Engineer: This site on an antirestriction protein from Pseudomonadota mixes exposed hydrophobic side chains with acidic ones. How does a minibinder cover the greasy parts without stranding the charges?

The target is MAFANCTTQVQKSVVPDAESIDFMPGIFGMKCLRVEMLVFSYMDKLSADYAGGRWVFCQLSNGGFFMYPQADQPMRIFVDGNHFEGSMSAEAAGIVACLFALCHFASECDLGGEHYHLLRDYALDHPEASGIFQAID

The starting binder is RARSILMAAAENNFGKFLQLLRDLKKAGVTDLEELKRAVREFAERAVREEMEREGIEELSEEEEEELEELMEDFVDHMASRVTGHPPPVKKRQ

Predicted complex (target, then binder):
């Protein structure tokens, strides 16, 4: 079933800077401000290594998205609720922060739950899936 | 009441905010304080229009202080869309 694998695997593409102003508004409209602040808040809460800085936005082929802080070093992640503690790449940490933020946003808007599952489907095939799914458990 | 006023002003003018940001980026405005000043000026006008539309003549001192804090956060966030650097996260306890 090689064709199914080629057509069903969720692919990531980095959003170019020229498109960055409109990317999140194109998904959430005005609510993009809420989603972004939730992501930033969760990232800050999850990692003492987070120090702000530029974020990279990624579009997913299934219509989902994620974002992550640019960082040179792995980020230590601590999840208060389930006591997960571990290190992961900044990209994986961003995925974790986005999953928490989208789950939180789901109580405010159906798009939160929709995008949570779209991102979760991508995360299943991520090289760091084990750490990501342990962190959000 | 301050939050609902700012939220309504932002919602009613969101497309115009994005266009302002696109114009600032196209013009090569890179200074953060200049970006914030432009966004702030527009946002203040939008809030005044929203208050007028809702028949709100005055806010209490507490509401004005809250609006100022919310406005600063909003302006920081909107300007950050041009720079690509999010504002510092404030504690919300």
């Amino acid at each position: 079933m090689a064709f199914a694998n080629c057509t069903t695997q969720v692919q990531k593409s980095v959003v170019p800077d020229a498109e960055s102003i409109d990317f999140m508004p194109g998904i959430f409209g005005m609510k993009c401000l809420r989603v972004e602040m939730l992501v930033f808040s969760y990232m800050d809460k999850l990692s003492a290594d987070y120090a702000g800085g530029r974020w990279v936005f990624c579009q997913l082929s299934n219509g989902g998205f994620f974002m992550y802080p640019q960082a040179d070093q792995p980020m230590r992640i601590f999840v208060d609720g389930n006591h997960f503690e571990g290190s992961m790449s900044a990209e994986a940490a961003g995925i974790v922060a986005c999953l928490f933020a989208l789950c939180h946003f789901a109580s405010e808007c159906d798009l939160g739950g929709e995008h949570y599952h779209l991102l979760r489907d991508y995360a299943l095939d991520h090289p760091e899936a084990s750490g990501i799914f342990q962190a959000i458990d | 009441r301050a939050r609902s006023i700012l939220m309504a002003a932002a919602e009613n003018n969101f497309g115009k905010f994005l266009q302002l940001l696109r114009d600032l980026k196209k013009a090569g405005v890179t200074d953060l304080e200049e970006l914030k000043r432009a966004v702030r000026e527009f946002a203040e006008r939008a809030v005044r229009e929203e208050m007028e539309r809702e028949g709100i003549e005055e806010l209490s001192e507490e509401e004005e202080e809250e609006l100022e804090e919310l406005m600063e956060d909003f302006v920081d966030h909107m300007a950050s869309r041009v720079t690509g650097h999010p504002p510092p996260v404030k504690k919300r306890q």

Analyst: It lays helices 1 and 3 and a trailing loop across the site. Every structure and binding verdict here comes from modelling, with nothing measured. All mutations are in the binder, and I label the target's residues as such.

Engineer: How do F74N, H77L and H85Y affect the favourability of binding?

Analyst: It is predicted to fall sharply. In helix 3, Asn74 scarcely reaches target Leu33, which Phe74 covers, and Leu77 loses histidine's hydrogen bond to target Glu36. In the loop, Tyr85 gives up target Arg54. Any of these could contribute.

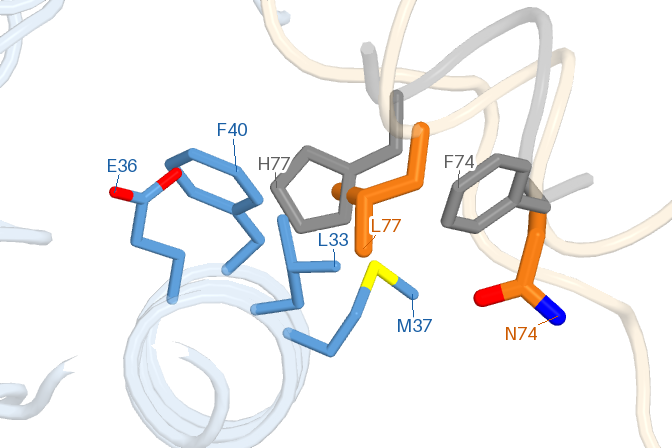
H77L and F74N near target Leu33, Glu36, Met37 and Phe40, with old side chains gray, new ones orange and target residues blue. Only one of the repeated predictions is pictured each time, with dashes for its possible hydrogen bonds; the text goes by what most predictions agree on, which may be fewer bonds.

Engineer: Do N12R, G15P and H85E raise binding?

Analyst: They do in the model, making this candidate the running best. Helix 1 positions 12 and 15 make no lasting target contact. Glu85, like histidine, rests against target Gly53 and Arg54, and its charge may suit the arginine, though its share is not isolated.

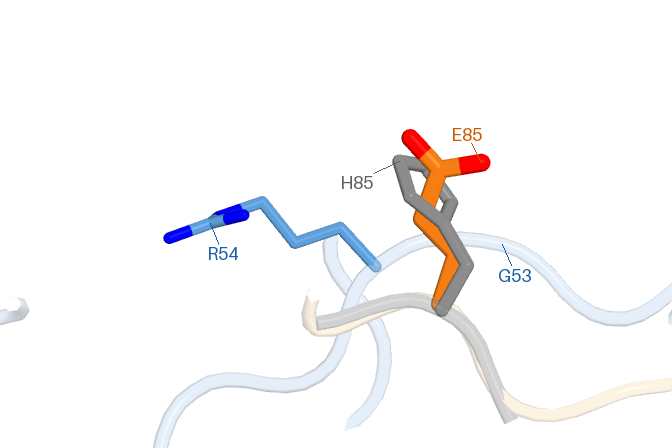
H85E beside target Gly53 and Arg54.

Engineer: Categorise R22H with E85H.

Analyst: Affinity-reducing, by prediction. In helix 1, His22 trades arginine's salt bridge to target Asp22 for a hydrogen bond and packing, while His85 loses target Gly53. Weaker charge pairing is a plausible cause.

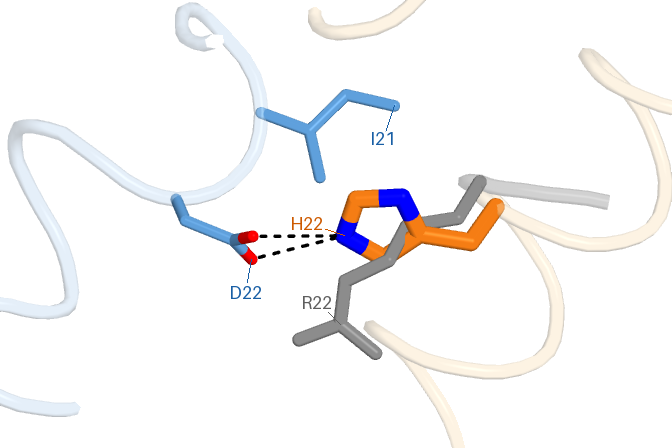
R22H beside target Ile21 and Asp22.

Engineer: L18W, E85D and V89L: good or bad for binding?

Analyst: Bad; predicted binding drops steeply, with no reliable pose. Leu18 in helix 1 normally meets target Pro25, and loop Val89 meets target Phe40, Ser41 and Asp44. Larger replacements may not fit.

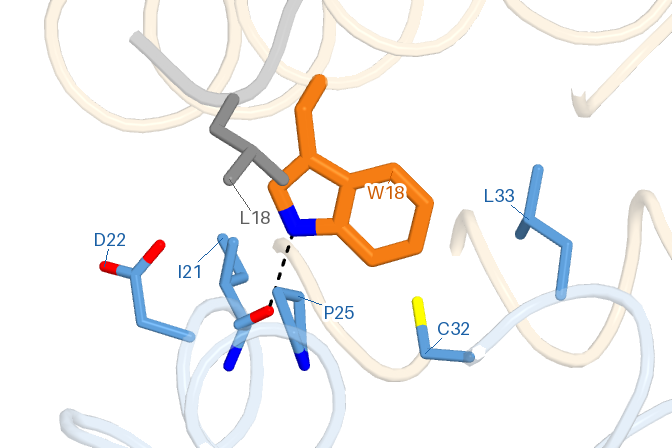
L18W near target Ile21, Asp22, Pro25, Cys32 and Leu33.

Engineer: Imagine the running best with R81H, T83W and V89R. How does affinity compare?

Analyst: Much lower, as modelled. In helix 3, His81 loses arginine's contacts with target Ile21 and Pro25 and its salt bridge to target Glu36. Trp83 lacks threonine's backbone hydrogen bond to target Arg54, and Arg89 leaves valine's patch.

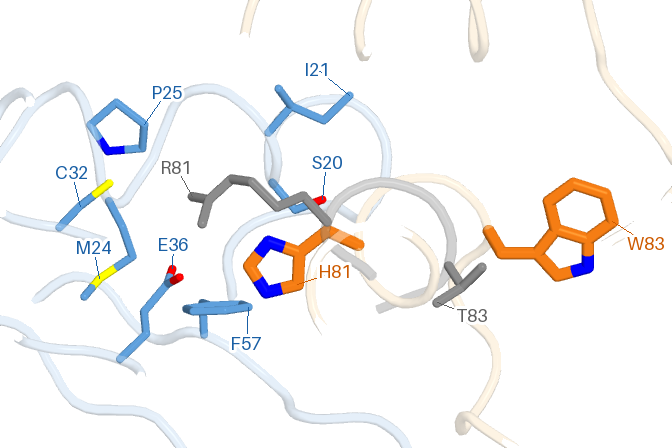
R81H and T83W amid target residues including Ile21, Pro25 and Glu36.

Engineer: What do E11N, R81V and E85H do to binding?

Analyst: Its predicted favourability plunges, and the pose becomes uncertain. Glu11 in helix 1 ordinarily lies against target Met30, and Arg81 reaches target Pro25. Shorter side chains may fall short of both.

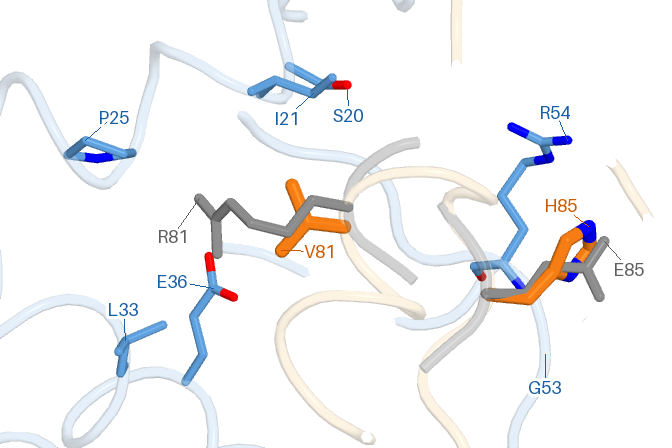
R81V and E85H near target Ile21, Pro25, Glu36, Gly53 and Arg54.

Engineer: Say whether F14R with F74I raises binding.

Analyst: It doesn't; computed binding is far weaker. Phe14 in helix 1 covers target Pro25, Gly29 and Met30. Arg14 hydrogen-bonds to that proline's backbone but brings charge onto a nonpolar patch, a likely cost. Ile74 still meets target Leu33.

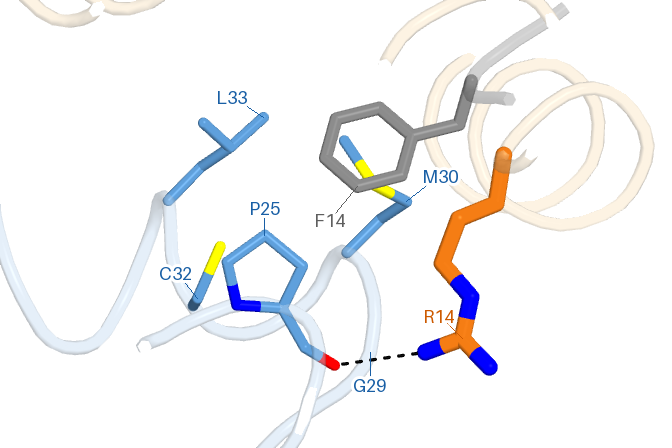
F14R near target Pro25, Gly29, Met30, Cys32 and Leu33.

Engineer: How would you classify R1G with R81M?

Analyst: Predicted affinity-enhancing, and both carry forward. Position 1, at the binder's tip, has no stable contact either way. Met81 keeps target Pro25 while surrendering arginine's hydrogen bond and salt bridge. A long, flexible, nonpolar chain may be cheaper to bury here, though the mutations are not separated.

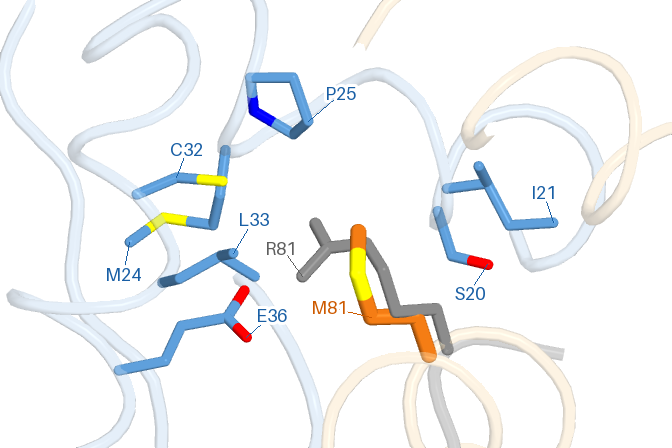
R81M amid target residues including Ile21, Pro25, Leu33 and Glu36.

Engineer: Are F14L, F17L and E85H a good idea?

Analyst: No, modelled binding drops heavily. The pose shifts, with Leu14 leaving target Gly29 for Cys32 and Leu33. Position 17 in helix 1, previously out of contact, grazes target Leu33, and His85 hardly reaches target Arg54. The aromatic rings may help seat the helix.

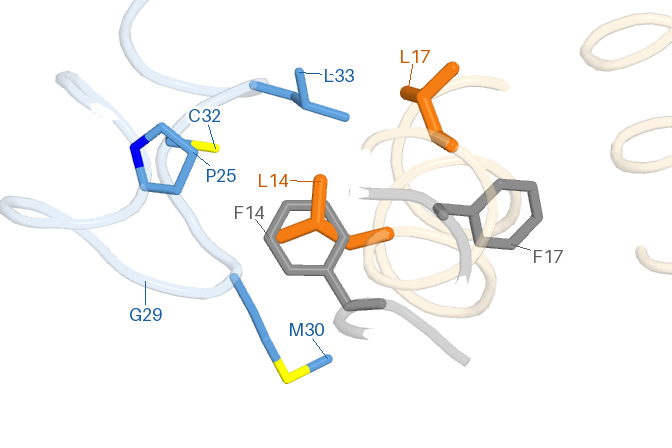
F14L and F17L near target Pro25, Gly29, Met30, Cys32 and Leu33.

Engineer: Suppose the running best carries E11D, L21E and R22K.

Analyst: Expected affinity is lower. Asp11 retains target Met30, and Lys22 retains the salt bridge. In helix 1, Glu21 only brushes target Ile21, where leucine packs, so losing that hydrophobic pairing is the likeliest cause.

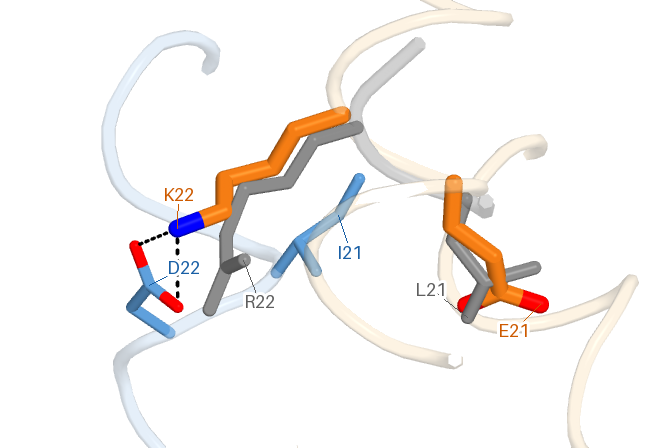
R22K and L21E beside target Ile21 and Asp22.

Engineer: How does binding respond to F14Y, K25R and P86Q?

Analyst: It becomes far less favourable in the prediction. Tyr14 touches more of the target, but Arg25 in helix 1 loses lysine's salt bridge to target Asp17. Gln86 keeps target Phe40 and Trp55, yet may loosen a loop that proline stiffens.

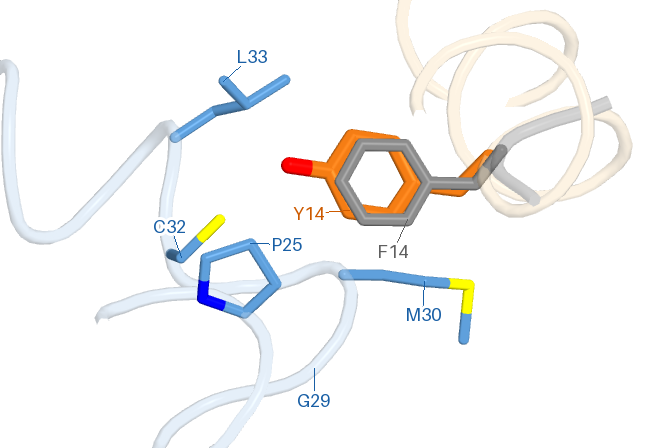
F14Y near target Pro25, Gly29, Met30, Cys32 and Leu33.

Engineer: Do M7L, E85D and V89A strengthen binding?

Analyst: They don't; predicted binding is about flat, so the running best stands. Position 7 in helix 1 still just grazes target Met30. Asp85 swaps packing for a hydrogen bond to target Arg54's backbone, while Ala89 keeps target Asp44 but loses Phe40.

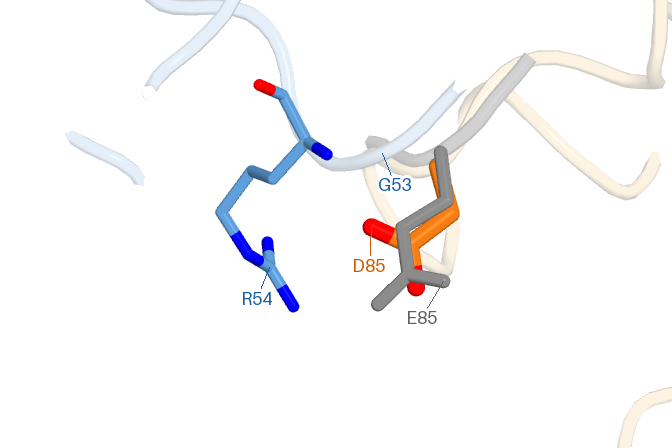
E85D beside target Gly53 and Arg54.

Engineer: Which category fits H77Y with K91H?

Analyst: Affinity-reducing, according to the model. Tyr77 keeps target Met37 but loses Leu33 and the hydrogen bond to Glu36. In the loop, His91 drops lysine's salt bridge to target Asp44. Either loss could matter.

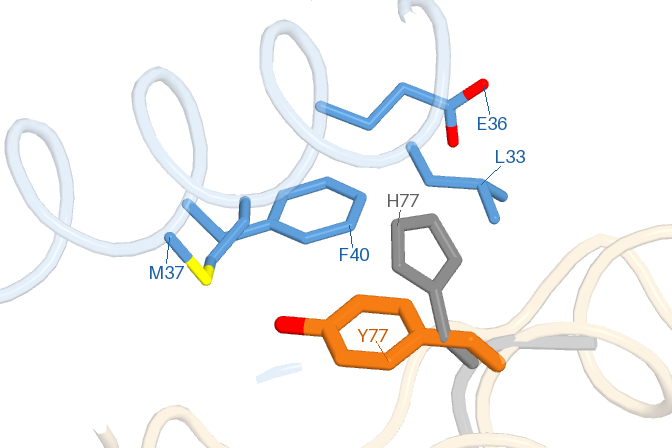
H77Y near target Leu33, Glu36, Met37 and Phe40.

Engineer: E11F, F14A and R22K: helpful or harmful?

Analyst: Very harmful to predicted binding, and no dependable pose emerges. Alanine removes the ring covering target Gly29 and Met30, and Phe11 apparently cannot compensate.

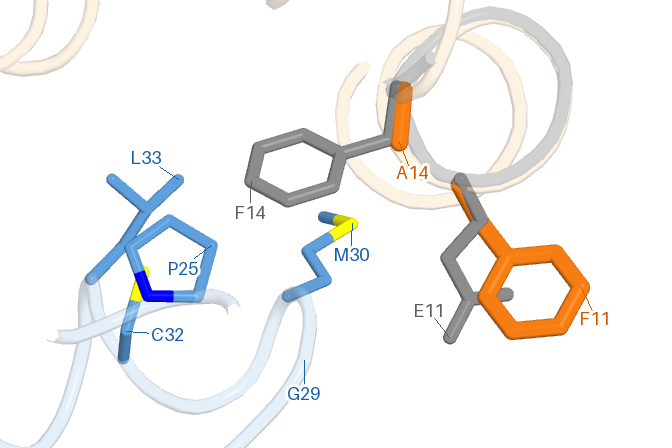
F14A and E11F laid onto the earlier pose, near target Pro25, Gly29, Met30, Cys32 and Leu33.

Engineer: Picture a candidate differing only by H77M and G84D.

Analyst: Its computed affinity is comparable, and neither is kept. Met77 exchanges the hydrogen bond for broader packing that includes target Phe40. Loop Asp84 preserves glycine's backbone bond to target Trp55 and forms a salt bridge with target Arg54, but approaches the like-charged target Asp17. Gains and costs may cancel.

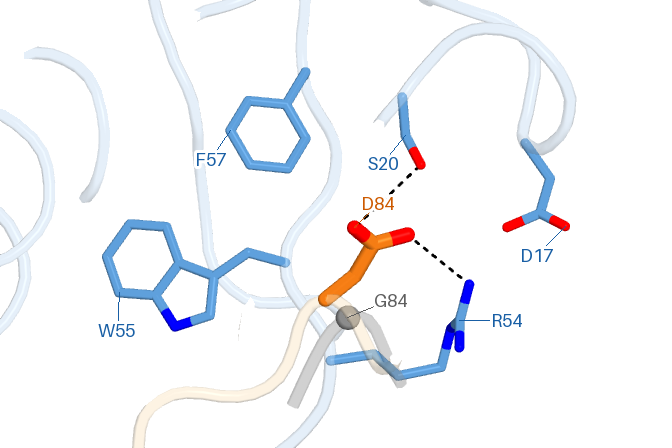
G84D near target Asp17, Ser20, Arg54, Trp55 and Phe57.

Engineer: Where do L21Q and V82A take the favourability of binding?

Analyst: Far down, in the model. Gln21 still lies against target Ile21, and position 82 in helix 3 still skims it. The contacts don't explain the drop, though both mutations reduce hydrophobic cover there.

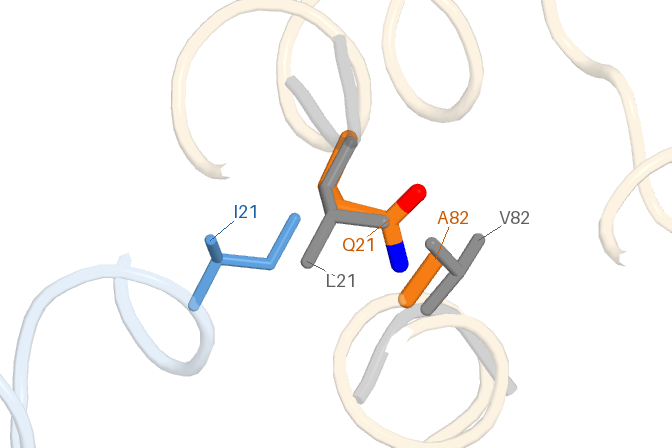
L21Q and V82A beside target Ile21.

Engineer: Does F14L with L18N raise binding?

Analyst: It doesn't; predicted binding falls a long way, without a trustworthy pose. Removing the ring beside target Met30 and putting an amide against target Pro25 probably erodes helix 1's nonpolar face.

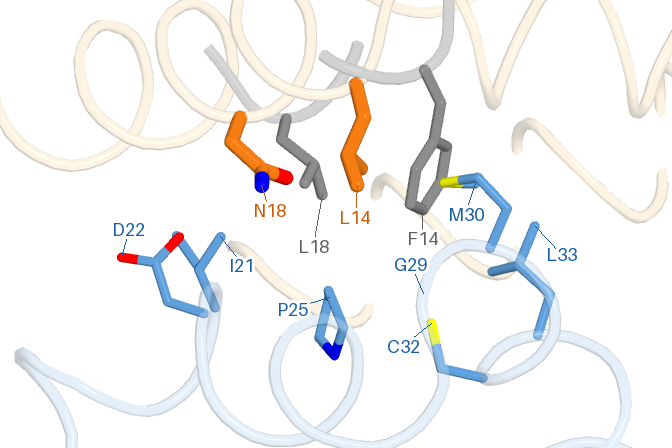
F14L and L18N amid target residues including Pro25, Gly29 and Met30.

Engineer: Categorise E11T with M78Q.

Analyst: Strongly affinity-reducing, as computed, with no settled pose. Glu11 ordinarily contacts target Met30, and Met78 in helix 3 contacts target Leu33. Branched threonine and polar glutamine may be poor substitutes.

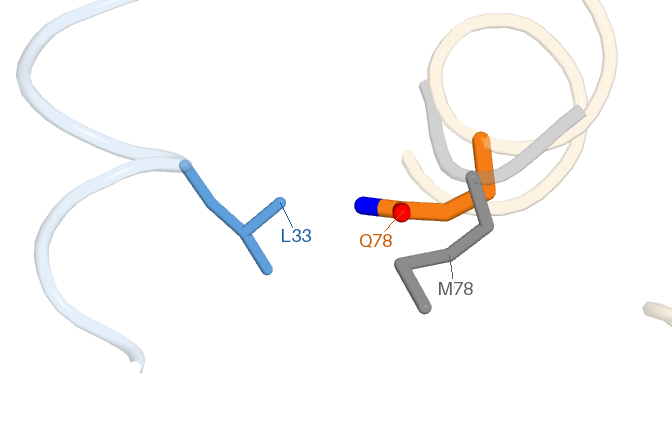
M78Q laid onto the earlier pose, beside target Leu33.

Engineer: M7N, E52A and S80G: good or bad for binding?

Analyst: Good; predicted affinity rises, and all three are kept. Asn7, like methionine, hardly touches target Met30. Position 52 in helix 2 and position 80 in helix 3 make no persistent target contact. Phe14 regains target Pro25 and Lys25 adds packing on target Asp17, but the mutated residues' own contacts don't explain the gain.

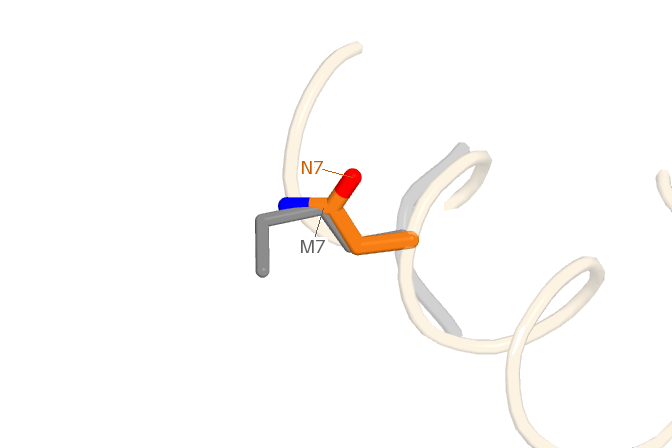
M7N, with no target residue close enough to draw.

Engineer: Which design comes out best overall?

Analyst: That candidate, predicted to bind far better than the start through a confidently modelled interface. It carries R1G, M7N, N12R, G15P, E52A, S80G, R81M and H85E.

Its sequence is GARSILNAAAERNFPKFLQLLRDLKKAGVTDLEELKRAVREFAERAVREEMAREGIEELSEEEEEELEELMEDFVDHMAGMVTGEPPPVKKRQ

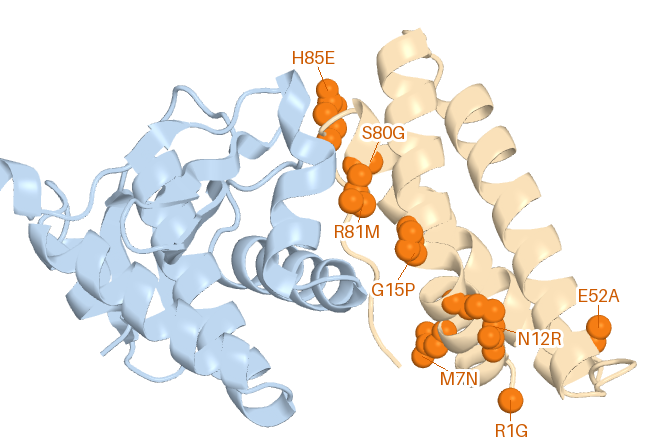
The final complex, with the target pale blue, the binder pale orange and side chains that differ from the start as orange spheres.

Engineer: So what does this target want from a binder?

Analyst: The predictions favor a hydrophobic centre with charged edges, although mutations come in groups, so individual preferences are inferences. In the centre, binder Phe14 covers target Pro25, Gly29 and Met30, with Glu11 also against that methionine. Binder Leu18 and Met81 meet target Pro25, Leu21 meets target Ile21, and Phe74 meets target Leu33. Position 77 accepts histidine, or apparently methionine, near target Glu36 and Met37.

At the edges, they favor binder Arg22 and Lys25 paired with target Asp22 and Asp17, and an acid at 85 beside target Arg54. The backbone at binder positions 83 and 84 bonds to target Arg54 and Trp55, while Pro86 and a small residue at 89 lie along the target's Phe40 and Asp44 surface.

They disfavor candidates that replace Phe14, put polar side chains at 18, 21, 74 or 78, add bulk at 18, 83 or 89, or give up the edge salt bridges.